# Fitting a nanobody to a Kutzneria homeodomain-like protein

The nanobody covers a mostly helical surface on its target, a homeodomain-like domain protein from Kutzneria. The patch combines tryptophans, alanines, a leucine and a proline with polar residues such as histidine and arginine.

Target sequence: MAPTAVRPPAGAWEEHAIRSLADGVGANAWARRAQLVMAAWRGDSVASIASDAGLTPHTVKRWLTMFDEQGVPGLMAQPGSGRRSRVSDGDRDRIVAVARKGRWTLESLTEAVRAEGIDLGAGQLRRILIAAGVNWR

Starting nanobody: QVQLVESGGGLVQAGGSLRLSCAASGSTSGLNNMGWYRQAPGKQRDFLAVILVIGLSDYADSVKGRFTISRDNAKNTAYLQMNSLKVEDTAVYYCAANTRRNPSVLYWGQGTQVTVSS

Here is the predicted structure of the unmutated complex.
């Protein structure tokens, strides 16, 4: 059995979770990352995946490593892991719009906001929502 | 340290419907994917459905169109709406969930029996 560029799914639940993300409407950044994992599971090389995706091989390997280590949540992390980026005024408006779409825990809302491409942590998100007077629960 | 408790199982006629619930409690910080499996006597535990914290979902082919998974993140609860039930759907139904801290490992509920009679 030849190794793939990424670990196999932990079970059917993880394979279907990645498929749901890869096919998800409105999860553009996460969908692209999930598609890298699916290509690796098909046996595609890092070089081939990178070429098809318009990314460097380094970027592809980084996301596959994040999946190896952290699963689906790892694909929701921003590049440069752990580092918080500055949130623009436009990003704040989008955060508020996402928060108003439903009821959330702070952690589930953080993940939804990251799916929009906005890199922030749960603490920063809480501060933004409090400052905006938004009840996300 | 996450506990999952299923409810809503029981006896139902073929063609009928049931709605299962799975409430997560304990250390639910970082609760991520939730899902449903089932196990008929003498069979392997089979995947049915998964739902992501952002509401995206997917299903095993055998239940697509008949079963719908949903979740309420404020209550840390997942649901399985089962329609057009068949005798072959008779099984113990298990809720499963993972967390961000242990993303490859599922926590399991104790299971709830669903029996479909003809």
């Amino acid at each position: 059995m030849a190794p793939t560029a990424v670990r196999p799914p932990a079970g059917a639940w993880e394979e279907h979770a990645i498929r749901s993300l890869a096919d998800g409407v409105g999860a553009n950044a996460w969908a692209r990352r999930a598609q890298l994992v699916m290509a690796a599971w098909r046996g595609d090389s890092v070089a081939s995946i990178a070429s098809d995706a318009g990314l460097t091989p380094h970027t592809v390997k980084r996301w596959l490593t994040m999946f190896d280590e952290q699963g689906v949540p790892g694909l929701m992390a921003q590049p440069g892991s752990g580092r918080r980026s500055r949130v623009s005024d436009g990003d704040r408006d989008r955060i508020v719009a996402v928060a108003r779409k439903g009821r959330w825990t702070l952690e589930s809302l953080t993940e939804a906001v990251r799916a929009e491409g906005i890199d922030l942590g749960a603490g920063q998100l809480r501060r933004i929502l409090i400052a905006a007077g938004v009840n996300w629960r | 340290q996450v506990q999952l408790v299923e409810s809503g199982g029981g006896l139902v006629q073929a063609g009928g419907s049931l709605r299962l619930s799975c409430a997560a409690s304990g250390s639910t910080s970082g609760l991520n994917n939730m899902g449903w499996y089932r196990q008929a006597p003498g069979k392997q535990r089979d995947f049915l459905a998964v739902i992501l914290v952002i509401g995206l979902s997917d299903y095993a082919d055998s239940v697509k169109g008949r079963f719908t998974i949903s979740r309420d993140n404020a209550k840390n609860t997942a649901y399985l709406q089962m329609n057009s039930l068949k005798v072959e759907d008779t099984a113990v139904y298990y809720c499963a969930a993972n967390t961000r801290r242990n993303p490859s490992v599922l926590y399991w509920g104790q299971g709830t029996q669903v029996t479909v009679s003809s």

Residues are numbered sequentially along each chain, without an antibody scheme. All structures here are predicted, and every change in binding is a computational model's assessment of them, not a measurement. Each step mutates the parent sequence, meaning the best design so far.

## Step 1: R100->L/L106->Y

In the binder's CDR3, R100 rests on target P73, and L106 on target W13. What happens when they become leucine and tyrosine?

Result: Predicted affinity decreases sharply, and the parent sequence stays. The variant cannot be placed reliably on the target, so its contacts offer no explanation.

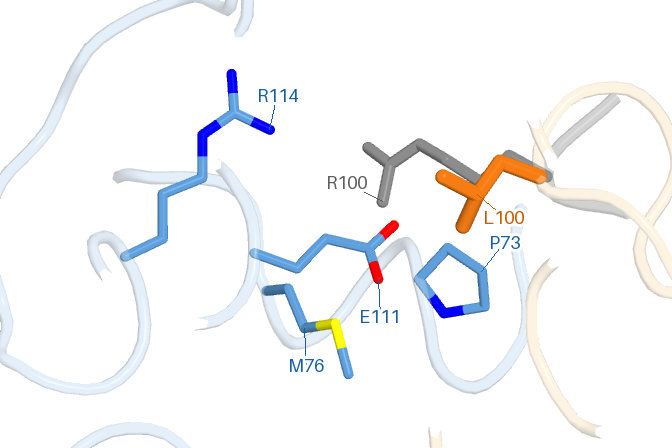
R100->L overlaid on the parent's pose, with the old side chain gray, the new one orange, and target P73, M76, E111 and R114 blue. The close-ups each come from a single predicted structure, whose polar contacts are dashed; the discussion ignores those that don't recur across predictions.

## Step 2: I54->Y/L106->V

Binder I54, in CDR2, lies against target W30, while L106 meets target W13. How does a ring at 54 combine with a shorter side chain at 106?

Result: The pair is far inferior by the score and is dropped. No dependable pose emerges. Crowding at 54 or reduced packing at 106 could each be responsible.

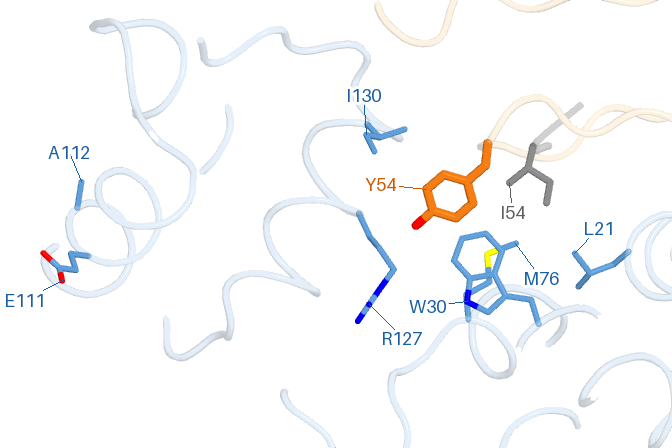
I54->Y among target residues including L21, W30 and M76.

## Step 3: L56->Y/S104->G

CDR2's L56 covers target S20, L21 and G24, and CDR3's S104 hydrogen-bonds to target R7. What do tyrosine and glycine do in their place?

Result: Predicted affinity is essentially unchanged, so the parent sequence remains. Y56 covers the same residues, while G104 loses the hydrogen bond and only grazes target A10 and W13. That bond seems dispensable, unless the mutations offset each other.

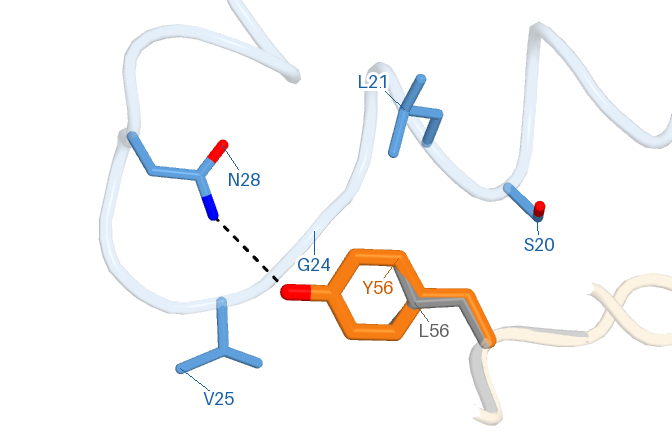
L56->Y near target S20, L21 and G24, with the parent overlaid on the new pose.

## Step 4: R100->K/L106->Y

Lysine keeps the positive charge of binder R100, which contacts target P73. How does it fare when tyrosine also replaces binder L106, beside target W13?

Result: A large decrease in predicted affinity rules the variant out, and its placement is uncertain. Keeping the charge does not rescue the pair. Suspicion falls on Y106, shared with step 1, although it is not tested alone.

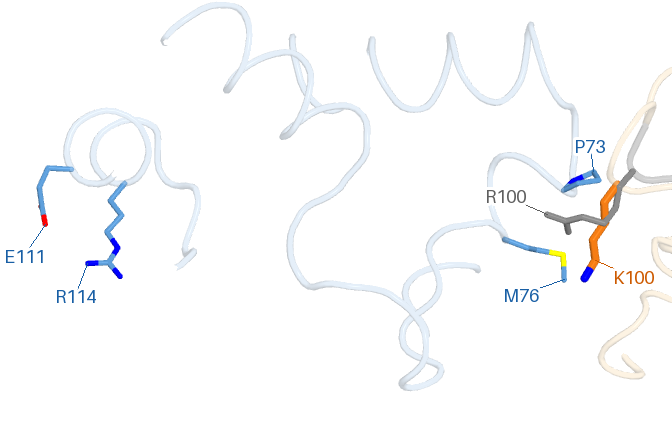
R100->K with target P73, M76, E111 and R114.

## Step 5: N33->S/S104->L

N33, in CDR1, only brushes target W13, A17 and V72, while binder S104 bonds to target R7. What follows from serine at 33 and leucine at 104?

Result: This variant is superior by the score and becomes the parent sequence. S33 settles against target W13, and L104 skims target R7, A10 and E14 without the hydrogen bond. Binder D58 also gains contact with target R19. The smaller serine may fit the tryptophan better, but neither mutation can be credited alone.

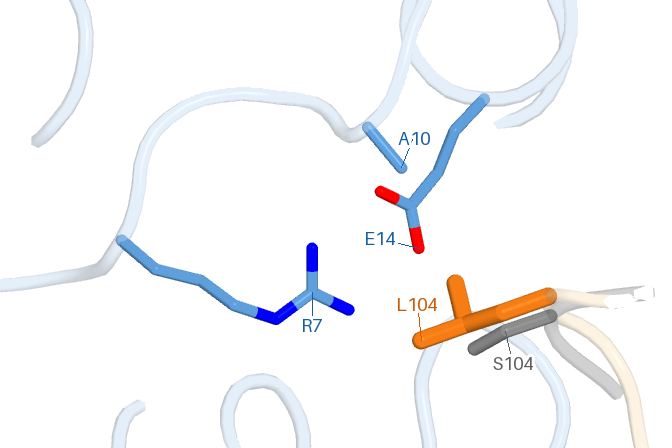
S104->L near target R7, A10 and E14, with the earlier binder overlaid on the new pose.

## Step 6: D58->N

CDR2's D58 lies against target H16, R19 and S20, with a hydrogen bond to the histidine and a salt bridge to the arginine. Does its charge matter?

Result: Predicted affinity holds steady, and D58 stays. Neutral asparagine loses the salt bridge but keeps the hydrogen bond and packing, suggesting that the charge adds little.

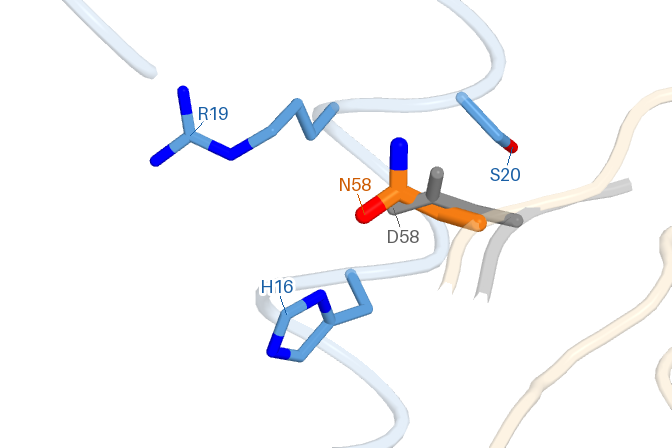
D58->N beside target H16, R19 and S20.

## Step 7: S29->R/Y59->K

CDR1's S29 has no consistent partner, and CDR2's Y59 scarcely reaches target H16. What does positive charge at both positions do?

Result: The variant is about level with the parent sequence and is not kept. R29 finds no lasting contact, K59 remains marginal at target H16, and binder D58 stops packing against target R19. Both mutated positions appear peripheral.

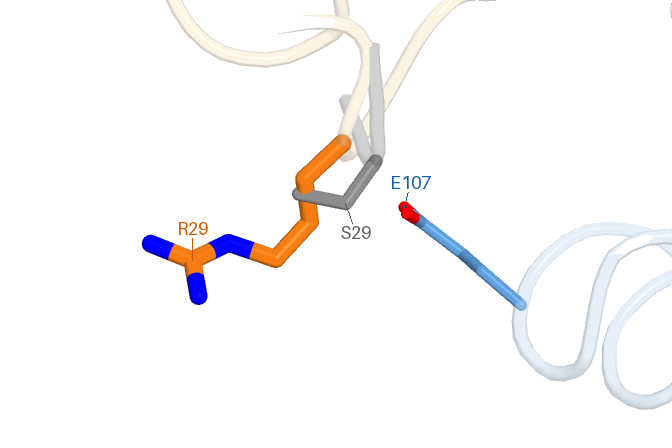
S29->R with target E107, the parent overlaid on the new pose.

## Step 8: R100->W/L106->F

Binder R100 now touches target P73 only lightly, and L106 still leans on target W13. How do two aromatic replacements perform?

Result: By the score they are markedly inferior, and both are discarded. W100 contacts target P73 and M76, F106 stays on target W13, and binder S33 gains a hydrogen bond to that tryptophan. Binder D58 loses its packing with target R19, but that was tolerated in step 7. The contacts do not explain the decrease.

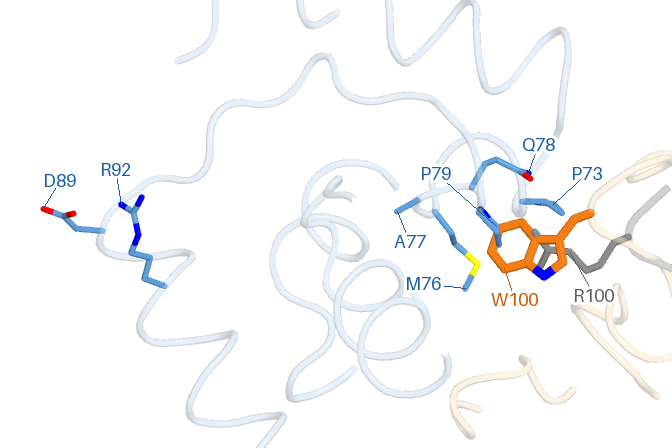
R100->W with target residues including P73, M76, A77 and Q78.

## Step 9: V50->L/L52->V

In CDR2, V50 sits on target W13, H16 and A17, and L52 on target A17 and L21. What if the two exchange side chains?

Result: Predicted affinity decreases steeply, so the swap is rejected. L50 keeps the same partners, but V52 hardly reaches target A17, S20 and L21. Shortening 52 probably loosens hydrophobic packing, though extra bulk at 50 may also contribute.

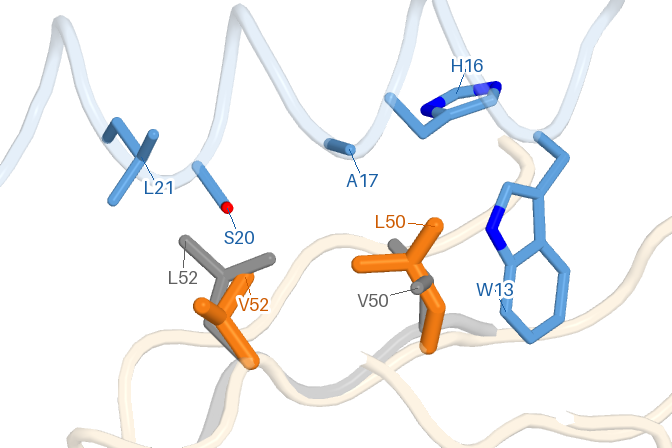
V50->L/L52->V against target W13, H16, A17, S20 and L21, with the parent overlaid on the new pose.

## Step 10: I54->T

Binder I54 makes a nonpolar contact with target W30. What is the effect of threonine, similarly branched but smaller and more polar?

Result: There is little change by the score, and I54 is retained. T54 only brushes target W30 and M76, and packing between binder D58 and target R19 is lost. Full contact with the tryptophan appears unnecessary.

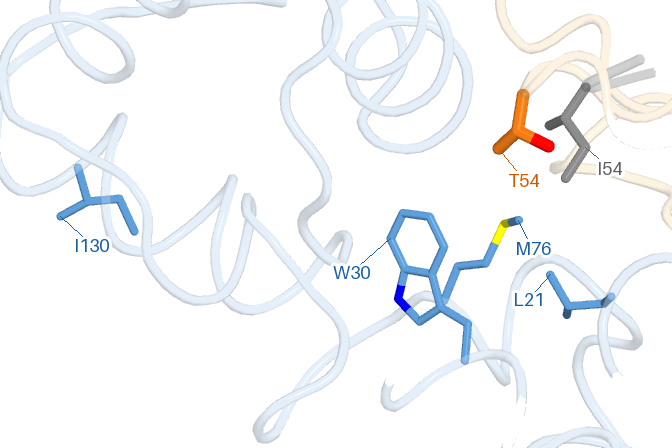
I54->T near target L21, W30, M76 and I130.

## Step 11: I54->S

Serine is one methyl group smaller than threonine. What happens when it replaces binder I54 against target W30?

Result: Serine is far inferior by the score, leaving the parent sequence in place. No reliable binding arrangement is found. Since threonine is tolerated, the position may need some branching or nonpolar bulk.

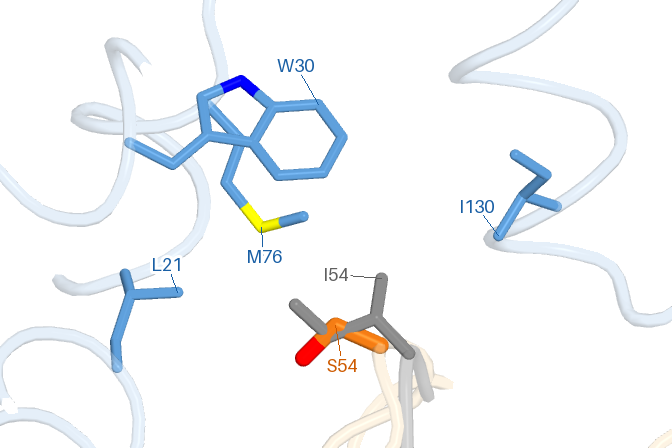
I54->S overlaid on the parent's pose, with target L21, W30, M76 and I130.

## Step 12: N32->F

CDR1's N32 makes only glancing contact with target P73. How does a phenyl ring compare with its small amide?

Result: Predicted affinity increases, and F32 joins the parent sequence. The ring lies across target V72, P73 and M76, plausibly burying a nonpolar patch that asparagine suits poorly. The pose also shifts: binder S33 gains a hydrogen bond to target W13, while binder V50 no longer presses on target A17.

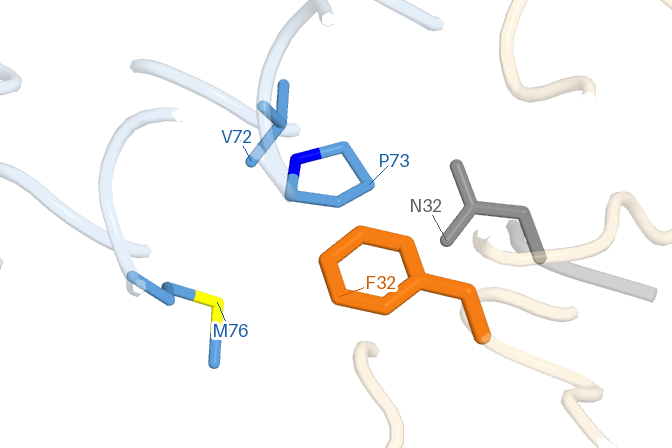
N32->F beside target V72, P73 and M76.

## Step 13: S33->A

Binder S33 now both rests against target W13 and hydrogen-bonds to it. What does removing its hydroxyl do?

Result: Predicted affinity is about the same, and serine stays. A33 keeps the packing without the bond, and binder N98 gains contact with target W13. Small size may matter more here than hydrogen bonding.

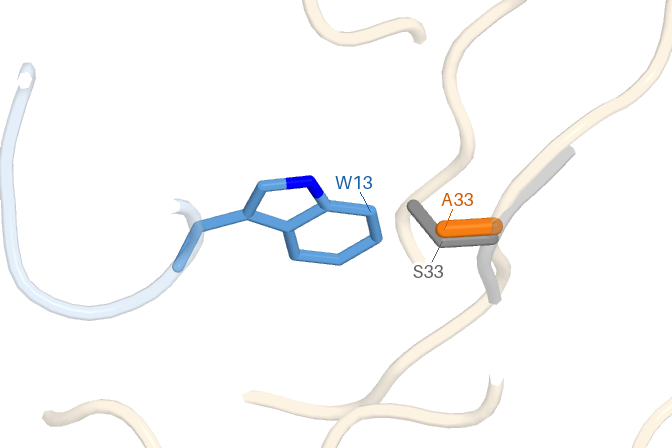
S33->A next to target W13.

## Step 14: P103->M

CDR3's P103 now sits against target P73. How does flexible methionine perform in place of this rigid residue?

Result: The mutant is much inferior by the score and is set aside. M103 still contacts target P73, while binder V53 newly meets target S108, and binder I54 meets target E111 and A112. These contacts do not account for the loss; proline may help hold the loop in shape.

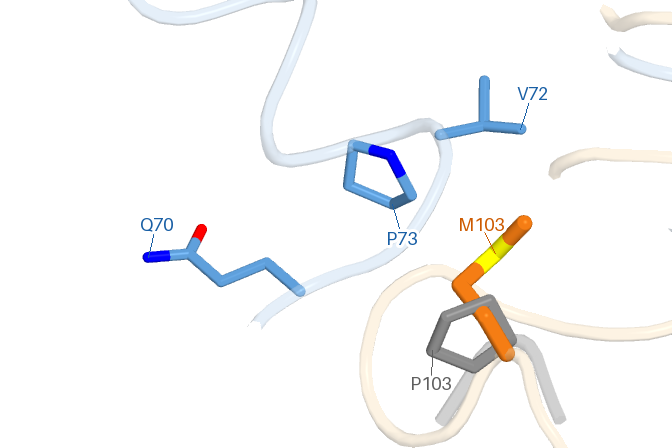
P103->M near target Q70, V72 and P73, with the parent overlaid on the new pose.

## Step 15: S29->P

Binder S29 has no stable contact with the target. Does restricting the CDR1 backbone with proline make a difference?

Result: No appreciable change in predicted affinity follows, and the parent sequence stands. P29 also lacks a regular partner, consistent with a position outside the interface.

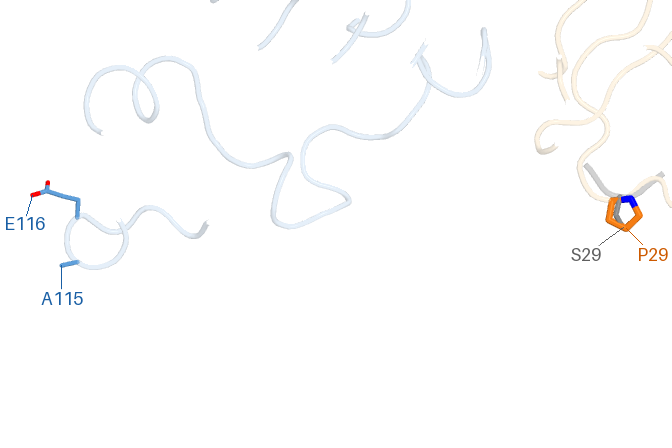
S29->P with target A115 and E116.

## Step 16: G35->R

G35, at the end of CDR1, lies just within reach of target W13. What happens when it gains a long, charged side chain?

Result: Predicted affinity decreases greatly, so glycine is kept. The variant has no trustworthy pose. One possibility is that arginine fills space the target tryptophan needs.

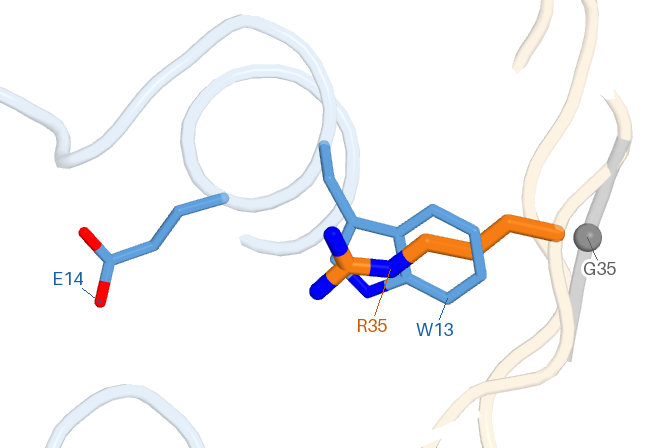
G35->R overlaid on the parent's pose, with target W13 and E14.

## The final design

The best design comes from step 12 and carries N32->F/N33->S/S104->L. It is far superior to the start by the score, and its interface is predicted with confidence.

Final sequence: QVQLVESGGGLVQAGGSLRLSCAASGSTSGLFSMGWYRQAPGKQRDFLAVILVIGLSDYADSVKGRFTISRDNAKNTAYLQMNSLKVEDTAVYYCAANTRRNPLVLYWGQGTQVTVSS

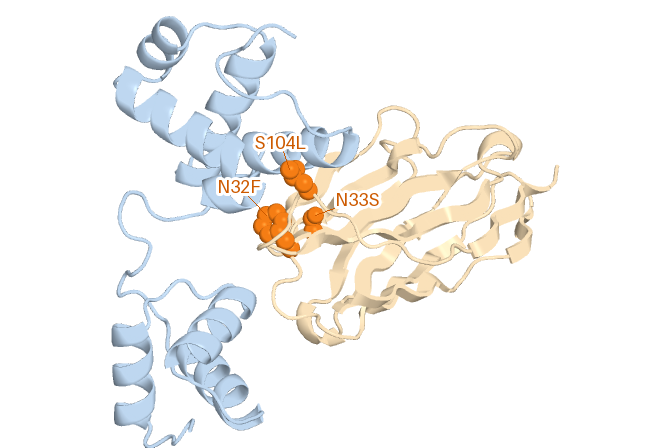
The final complex, with the target pale blue, the binder pale orange and the side chains that differ from the start as orange spheres.

## What this target wants from a binder

The predictions favor a close, largely nonpolar fit around target W13, supplied by binder S33, Y37, F47, V50, A96 and L106. Either serine or alanine suits position 33, and glycine suits 35.

Target V72, P73 and M76 favor phenylalanine at binder 32, the only gain traced to a single mutation, with binder R100 and P103 alongside. In CDR2, hydrophobic L52 and L56 cover the region around target L21, and branched isoleucine or threonine fits near target W30. At binder 58, either aspartate or asparagine supplies the hydrogen bond to target H16. Binder position 29 is tolerant, and 104 does not appear to need a hydrogen bond.

The predictions disfavor arginine at binder 35, serine at 54, methionine at 103 and exchanging the side chains at 50 and 52. They also favor leaving R100 and L106 alone: every variant altering either is far inferior by the score, though each carries a second mutation.